User: A methionine flanked by two prolines marks this site on the chemotaxis protein CheW. Here are the target and a helical minibinder.

Target: MEQQLVIFELAEETYGIDIAHVESIIKVPRITPMPQSEEYVEGVINLRGEVVPVIDLRMRMDMPKVERTLDSRIVVVVLEEKRVGMIVDAVTEVITITQEDVQEMAALGGSAHAGMLTGIAKIEERLIICLDPAKILQADLQAAASMLEV

Starting binder: SAQAEIARMRAYPDRALAESTAEFNALQRLEEERGRGDPEVNRLLYDFLVRFYQEYFVPFGEFLAAVAAQ

A model of the two together, with the target as the first chain:
Amino acid sequence: MEQQLVIFELAEETYGIDIAHVESIIKVPRITPMPQSEEYVEGVINLRGEVVPVIDLRMRMDMPKVERTLDSRIVVVVLEEKRVGMIVDAVTEVITITQEDVQEMAALGGSAHAGMLTGIAKIEERLIICLDPAKILQADLQAAASMLEV
Amino acid sequence: SAQAEIARMRAYPDRALAESTAEFNALQRLEEERGRGDPEVNRLLYDFLVRFYQEYFVPFGEFLAAVAAQ
């Protein structure tokens, strides 16, 4: 089975997200900050007449925040029919991989953010860290269980 | 009942998002009319954004976690 990934950079590392989740990639517009939010939550944008929350993916991954550049992009993903923007350092390409290219995270051991990864793709000598946007955005399981019981 | 809860969570965010979008757009237009830095507009935006984070963004993250646990 073949899969297409949108490839982006964070702190000189290469990441990928399944293109099926990606609606668009835009230059970073004016973001209106959301007060009293987690540090990785940048705020909201007006995207074609709809309010869309935006997160800083570096901050979500516990990386140092840097000033945006002209290469910075927002990757707009759609999850359960809702848009969320994710700021990344750059978007470089779309590539095709097969399941044989992907090694599961359990085989590599975990990092603090192993729960957000689907795996690592090795293409020739390139390593691409594959992310699941739903896991990037989800709350912990205890909070989710409480919400379902309400 | 999980299907009923998922349907409820989906229907509520859709309506809440439409209402929030209209409110945000109206506040942005008011900001354009009065100029950036207007104290009343800043207060209204602050109140809206606190509500949007707490009532939309946070529950959406909880919903995604609940779906993944299925």

How should I read the comparisons?

Reply: All structures and outcomes here come from computation, and none has been checked by experiment. Each round makes one replacement in the current lead, initially the starting binder. Replaced residues are the binder's; the residues they contact are the target's.

User: What does F57E do? Phe57, in helix 2, rests against Val41, Pro53, Ile55 and Leu137.

Reply: Predicted binding is much weaker, and no reliable pose emerges. Burying a charge in this hydrophobic patch is probably costly.

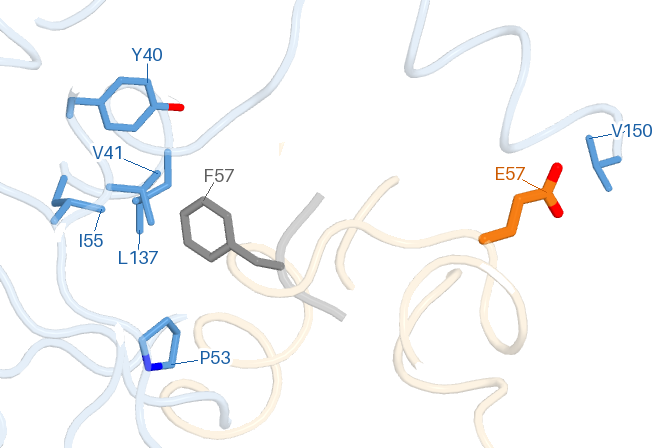
F57E overlaid on the earlier pose near Val41, Pro53, Ile55 and Leu137, with the old side chain gray, the new orange and target residues blue. These views use one predicted model apiece and draw its polar contacts as dashes; only those that persist from model to model count as bonds in the text.

User: And L17P? Leu17, in helix 1, only grazes Glu50, Val51 and Lys82.

Reply: It gives far weaker predicted binding, with no dependable placement. Proline lacks a backbone NH and likely disrupts the helix.

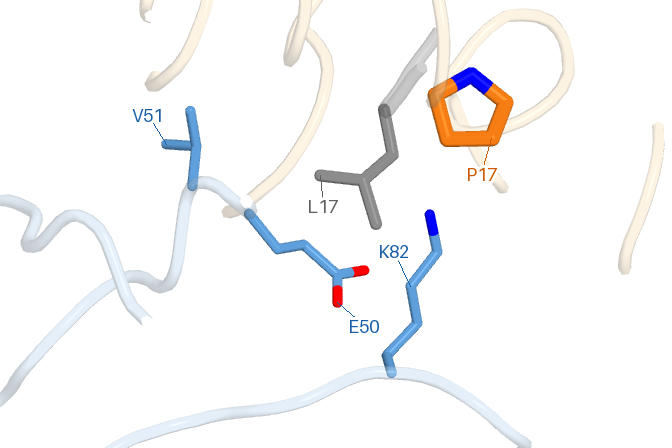
L17P with Glu50, Val51 and Lys82.

User: M9Q changes Met9, a helix 1 residue without a lasting target contact.

Reply: Predicted binding is much weaker, and the pose becomes uncertain. The contacts don't explain this; methionine may support the binder's own fold.

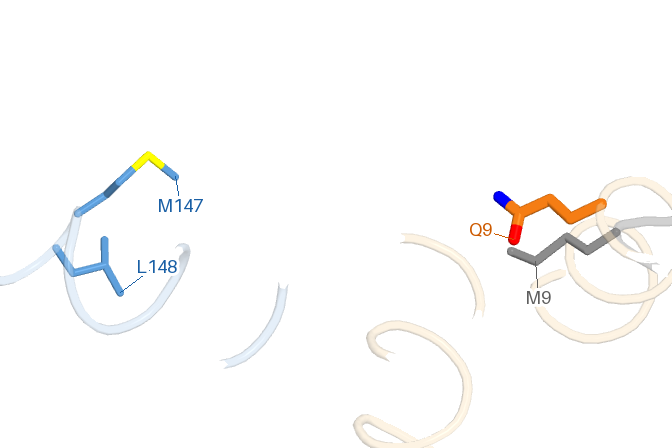
M9Q with Met147 and Leu148.

User: What about F24I? Phe24, in helix 1, lies against Thr32, Val44, Asn46 and Val51.

Reply: The model loses a convincing pose, and predicted binding is far weaker. Isoleucine is hydrophobic but probably cannot cover this surface as a flat ring does.

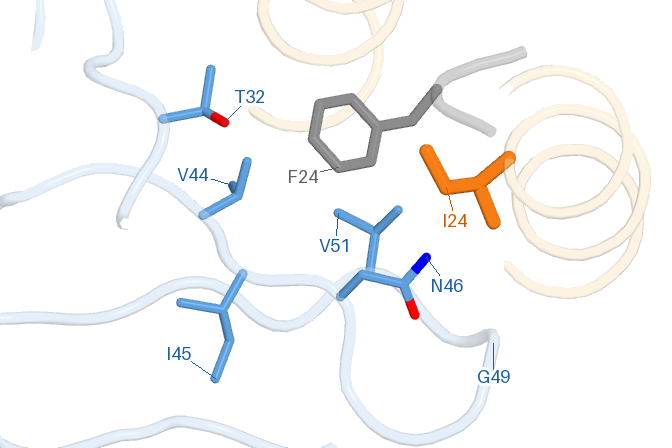
F24I with Thr32, Val44, Asn46 and Val51.

User: F60W enlarges Phe60, which meets Leu79, Lys82 and Val84 from helix 2.

Reply: Predicted binding is weaker. Tryptophan adds contacts with Arg83 and Leu137, but binder Tyr53 loses Val41. The double ring may nudge the helix out of position.

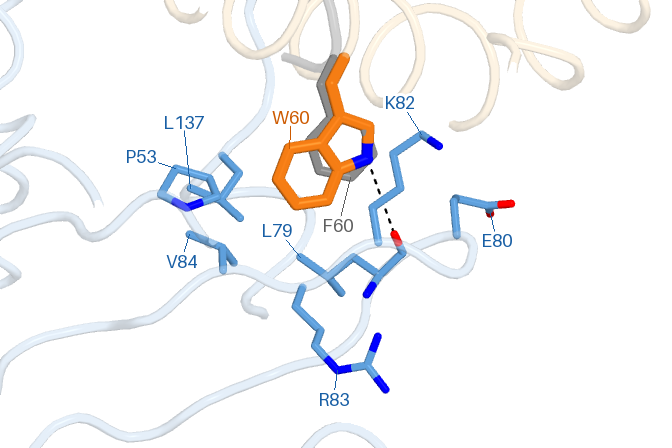
F60W with Leu79, Lys82, Arg83, Val84 and Leu137.

User: How does A65D fare? Ala65, late in helix 2, touches Gln138.

Reply: It weakens predicted binding, although aspartate keeps Gln138, reaches Ala139 and hydrogen-bonds to its backbone. Shedding water from the charge may cost more than that bond returns.

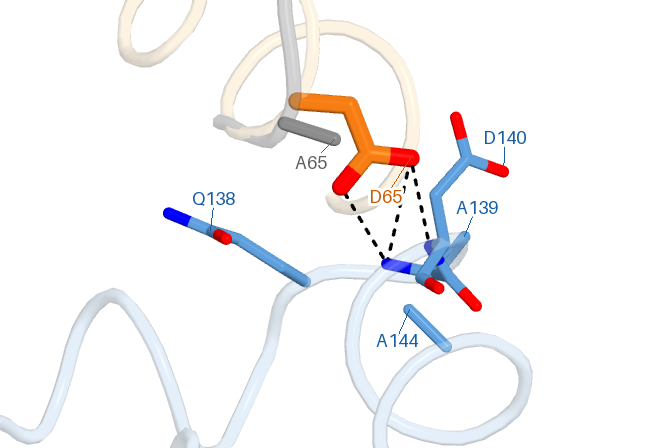
A65D with Gln138, Ala139 and Asp140.

User: F24Q returns to the ring against Thr32, Val44, Asn46 and Val51.

Reply: Predicted binding is far weaker, with no trustworthy pose. Since neither isoleucine nor glutamine substitutes, the aromatic shape seems to matter.

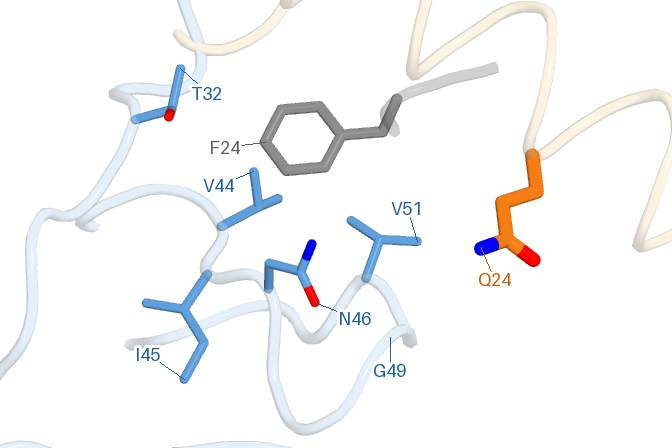
F24Q overlaid on the earlier pose near Thr32, Val44, Asn46 and Val51.

User: And G61T? Gly61, in helix 2, makes a backbone-to-backbone hydrogen bond with Ala139.

Reply: Predicted binding is stronger, making this the current lead. Threonine preserves the bond and nestles against Leu137, Gln138 and Ala139, while binder Leu64 gains Glu80. The small side chain probably fills space that glycine leaves empty.

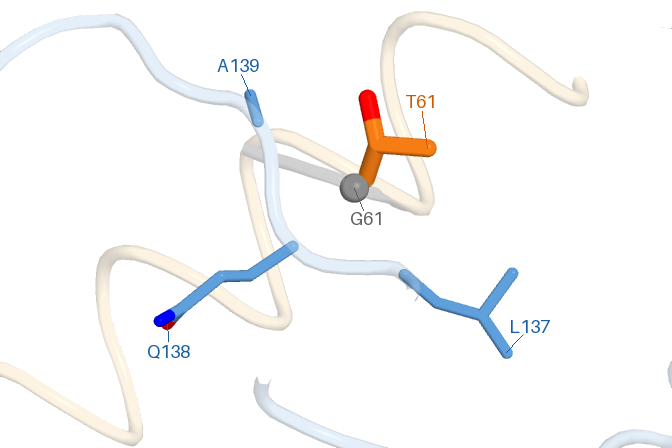
G61T with Leu137, Gln138 and Ala139.

User: L49G removes the side chain of Leu49, which contacts Thr32, Met34, Pro35 and Val44 from helix 2.

Reply: This strengthens predicted binding and joins G61T in the current lead. Glycine merely brushes Pro33, Met34 and Pro35, but binder Phe24 and Leu45 gain Thr32, and binder Phe48 gains Val51. Binder Tyr53 loses Gln36 and its hydrogen bond to the Glu38 backbone. Removing bulk may let the neighbors settle closer.

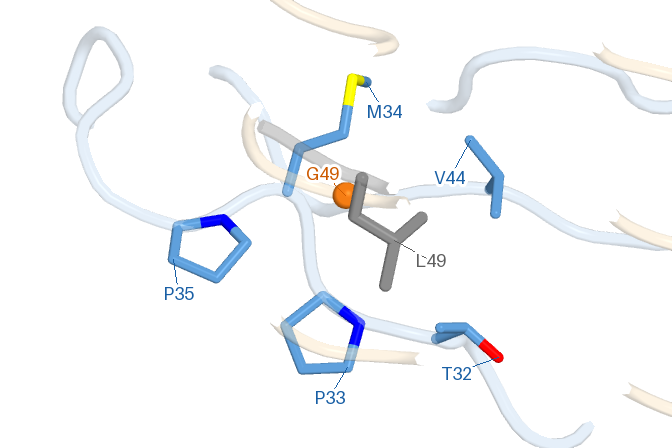
L49G with Thr32, Pro33, Met34, Pro35 and Val44.

User: What about Y53H? Tyr53, in helix 2, now touches Met34, Ser37 and Val41.

Reply: Predicted binding is about the same, so tyrosine stays. Histidine gives up Val41 but hydrogen-bonds to Glu38, plausibly an even trade.

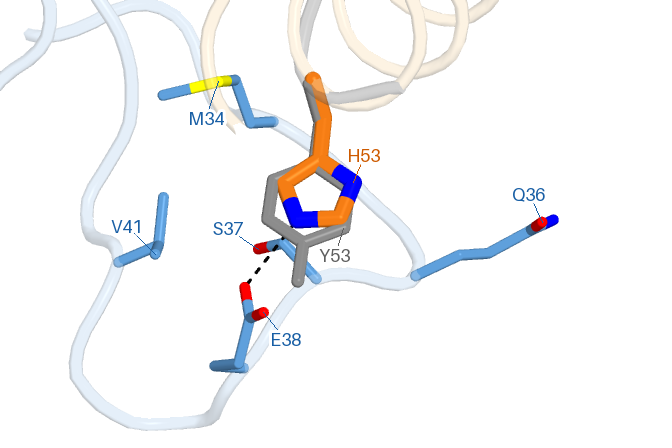
Y53H with Met34, Ser37, Glu38 and Val41.

User: P13L replaces Pro13, a helix 1 residue just within reach of Lys82.

Reply: The result is stronger predicted binding, and the current lead becomes P13L/L49G/G61T. Leucine lies against Lys82, though binder Leu17 loses that contact and binder Leu64 loses Glu80. It may cover lysine's hydrocarbon stem, and removing proline may steady the helix.

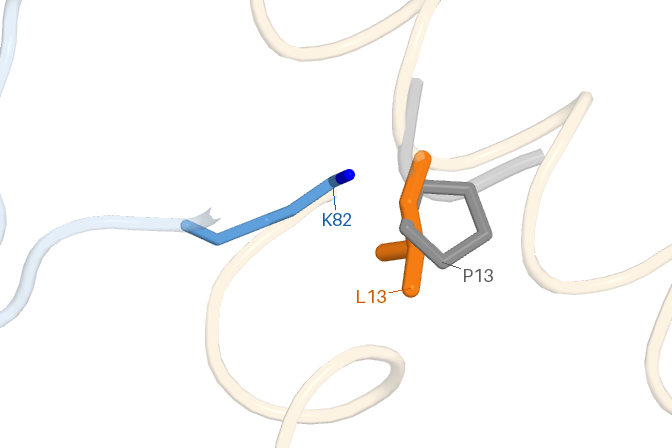
P13L with Lys82.

User: And R10F? Arg10, in helix 1, forms a salt bridge with Glu80.

Reply: Predicted binding hardly changes, and arginine remains. Phenylalanine leans on Glu81 instead, while binder Leu13 loses Lys82. The salt bridge appears replaceable.

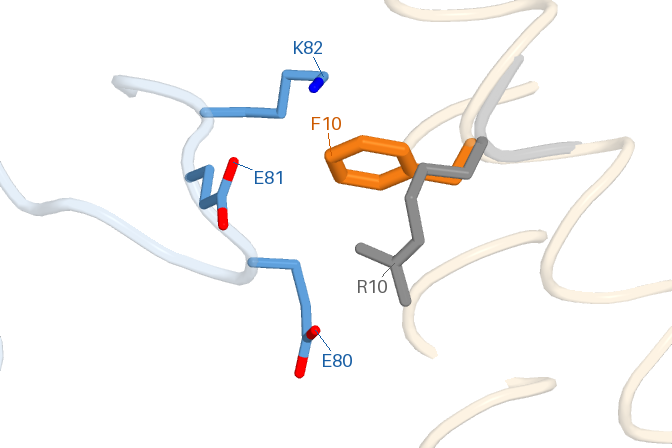
R10F with Glu80, Glu81 and Lys82.

User: R36N alters Arg36, in the binder's loop, which sits against the like-charged Arg30.

Reply: There is no real shift in predicted binding, so it is not kept. Asparagine scarcely reaches Arg30, and binder Leu64 regains Glu80. Any repulsion may be mild to begin with.

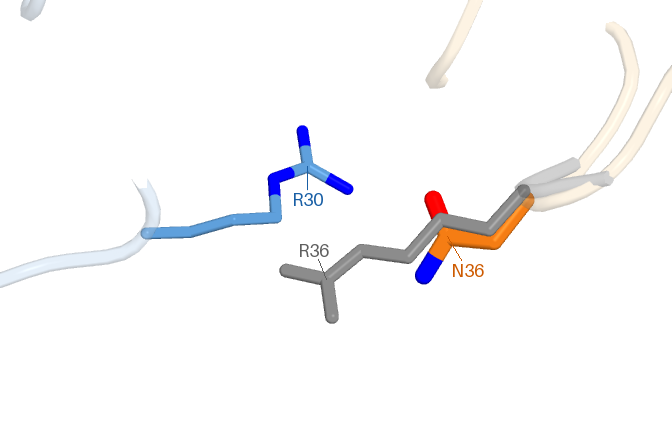
R36N with Arg30.

User: What does F60Y do? Phe60 now rests on Lys82 and Val84.

Reply: Predicted binding holds level, and phenylalanine stays. Tyrosine retains both contacts and hydrogen-bonds to the backbone of Leu79 and Lys82; binder Leu64 regains Glu80. A single ring seems to fit better than tryptophan, with the new bonds perhaps only replacing those to water.

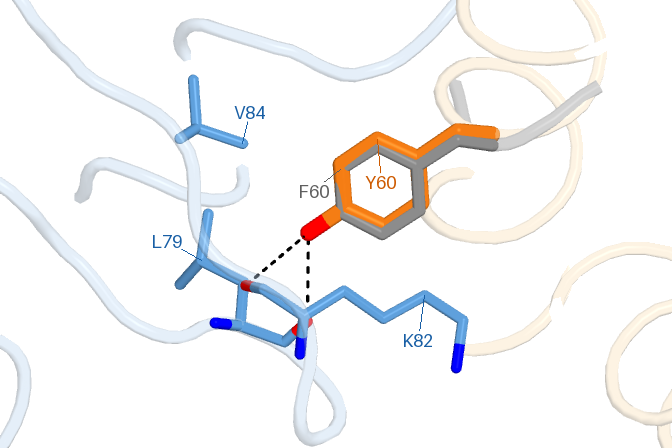
F60Y with Leu79, Lys82 and Val84.

User: E62R reverses the charge of Glu62, which skims Ala139 from helix 2.

Reply: The reversal leaves predicted binding essentially unchanged and is set aside. Arginine finds no persistent partner, though binder Leu64 again reaches Glu80. This position probably faces mostly solvent.

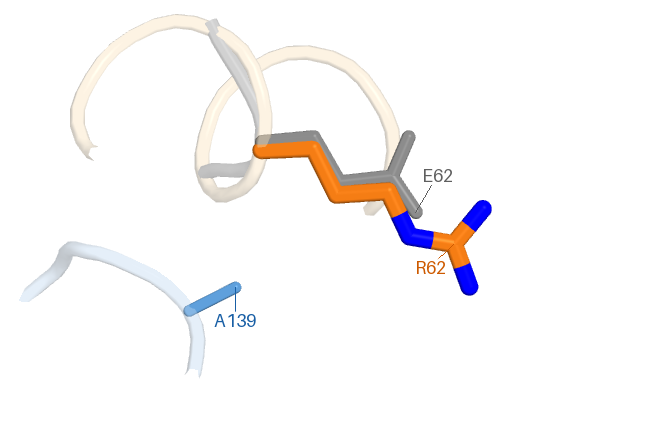
E62R with Ala139.

User: And E62Y, at that same light contact with Ala139?

Reply: Predicted binding is similar, so glutamate remains. Tyrosine touches Ala139, Ala144 and Met147, and binder Tyr53 recovers its bond to the Glu38 backbone. Contacts at this edge apparently add little.

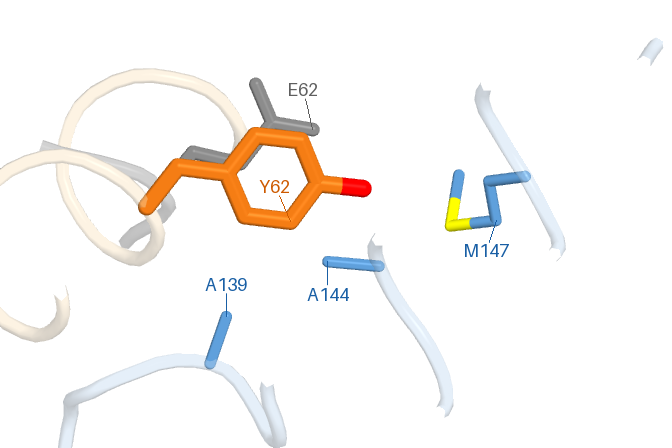
E62Y with Ala139, Ala144 and Met147.

User: R36Q puts glutamine where Arg36 meets Arg30.

Reply: The current lead stands, with predicted binding about equal. Glutamine touches Arg30 and hydrogen-bonds to it, and binder Leu64 regains Glu80. As with asparagine, water may blunt any benefit at this loop.

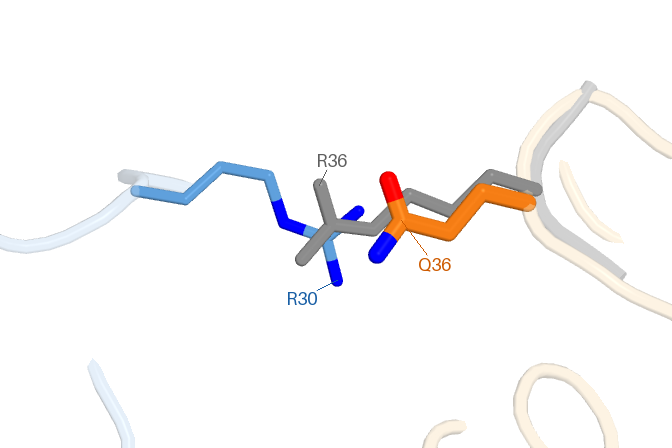
R36Q with Arg30.

User: How about F57Y? Phe57 now contacts Tyr40, Val41, Pro53, Ile55 and Leu137.

Reply: Predicted binding barely moves, and phenylalanine is retained. Tyrosine keeps Val41, Pro53 and Ile55 but loses the other two. Unlike glutamate, it preserves the ring, which is likely what this patch needs.

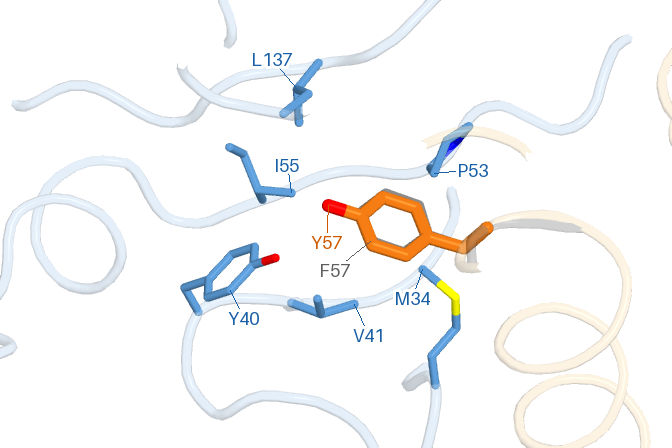
F57Y with Tyr40, Val41, Pro53, Ile55 and Leu137.

User: And V67L? Val67, near the end of helix 2, touches Glu80.

Reply: It makes no appreciable difference to predicted binding and is not adopted. Leucine touches the same residue, so its extra carbon seems to offer nothing.

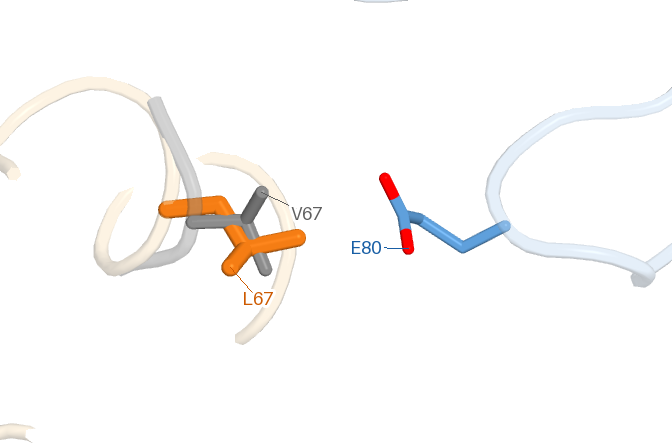
V67L with Glu80.

User: Which design comes out best, and what does this target want?

Reply: P13L/L49G/G61T, with a confidently modelled interface and much stronger predicted binding than the start.

Final binder: SAQAEIARMRAYLDRALAESTAEFNALQRLEEERGRGDPEVNRLLYDFGVRFYQEYFVPFTEFLAAVAAQ

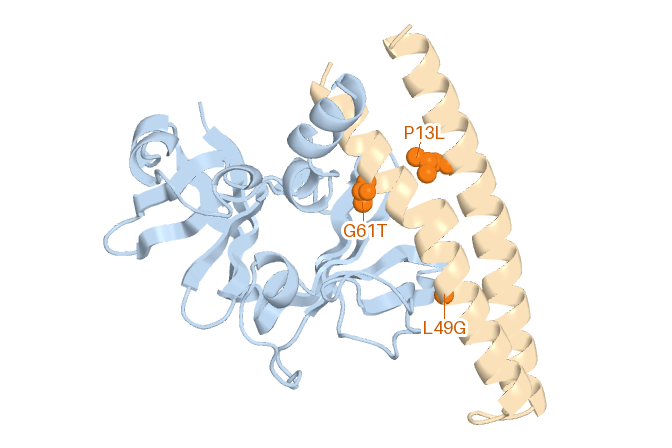
The final complex, with the target pale blue, the binder pale orange and the side chains changed from the start as orange spheres.

The predictions favor aromatic rings on the target's hydrophobic strands: binder Phe24 against Val44 and Val51, phenylalanine or tyrosine at binder position 57 against Val41, Pro53 and Ile55, and either ring at 60 beside Lys82 and Val84. Binder Phe52 covers Met34, and binder Thr21, Asn25 and Gln28 supply hydrogen bonds, though no round probes these four.

Around that core, they favor threonine at binder position 61 against the target's Leu137 to Ala139, leucine at 13 beside Lys82, and glycine at 49 facing the Met34 loop. Binder positions 10, 36, 53, 62 and 67 tolerate the replacements tried, without gain. The changes to avoid in the binder are losing the ring at 24, glutamate at 57, tryptophan at 60, aspartate at 65, proline at 17 and glutamine at 9. Extra contacts alone do not ensure stronger predicted binding.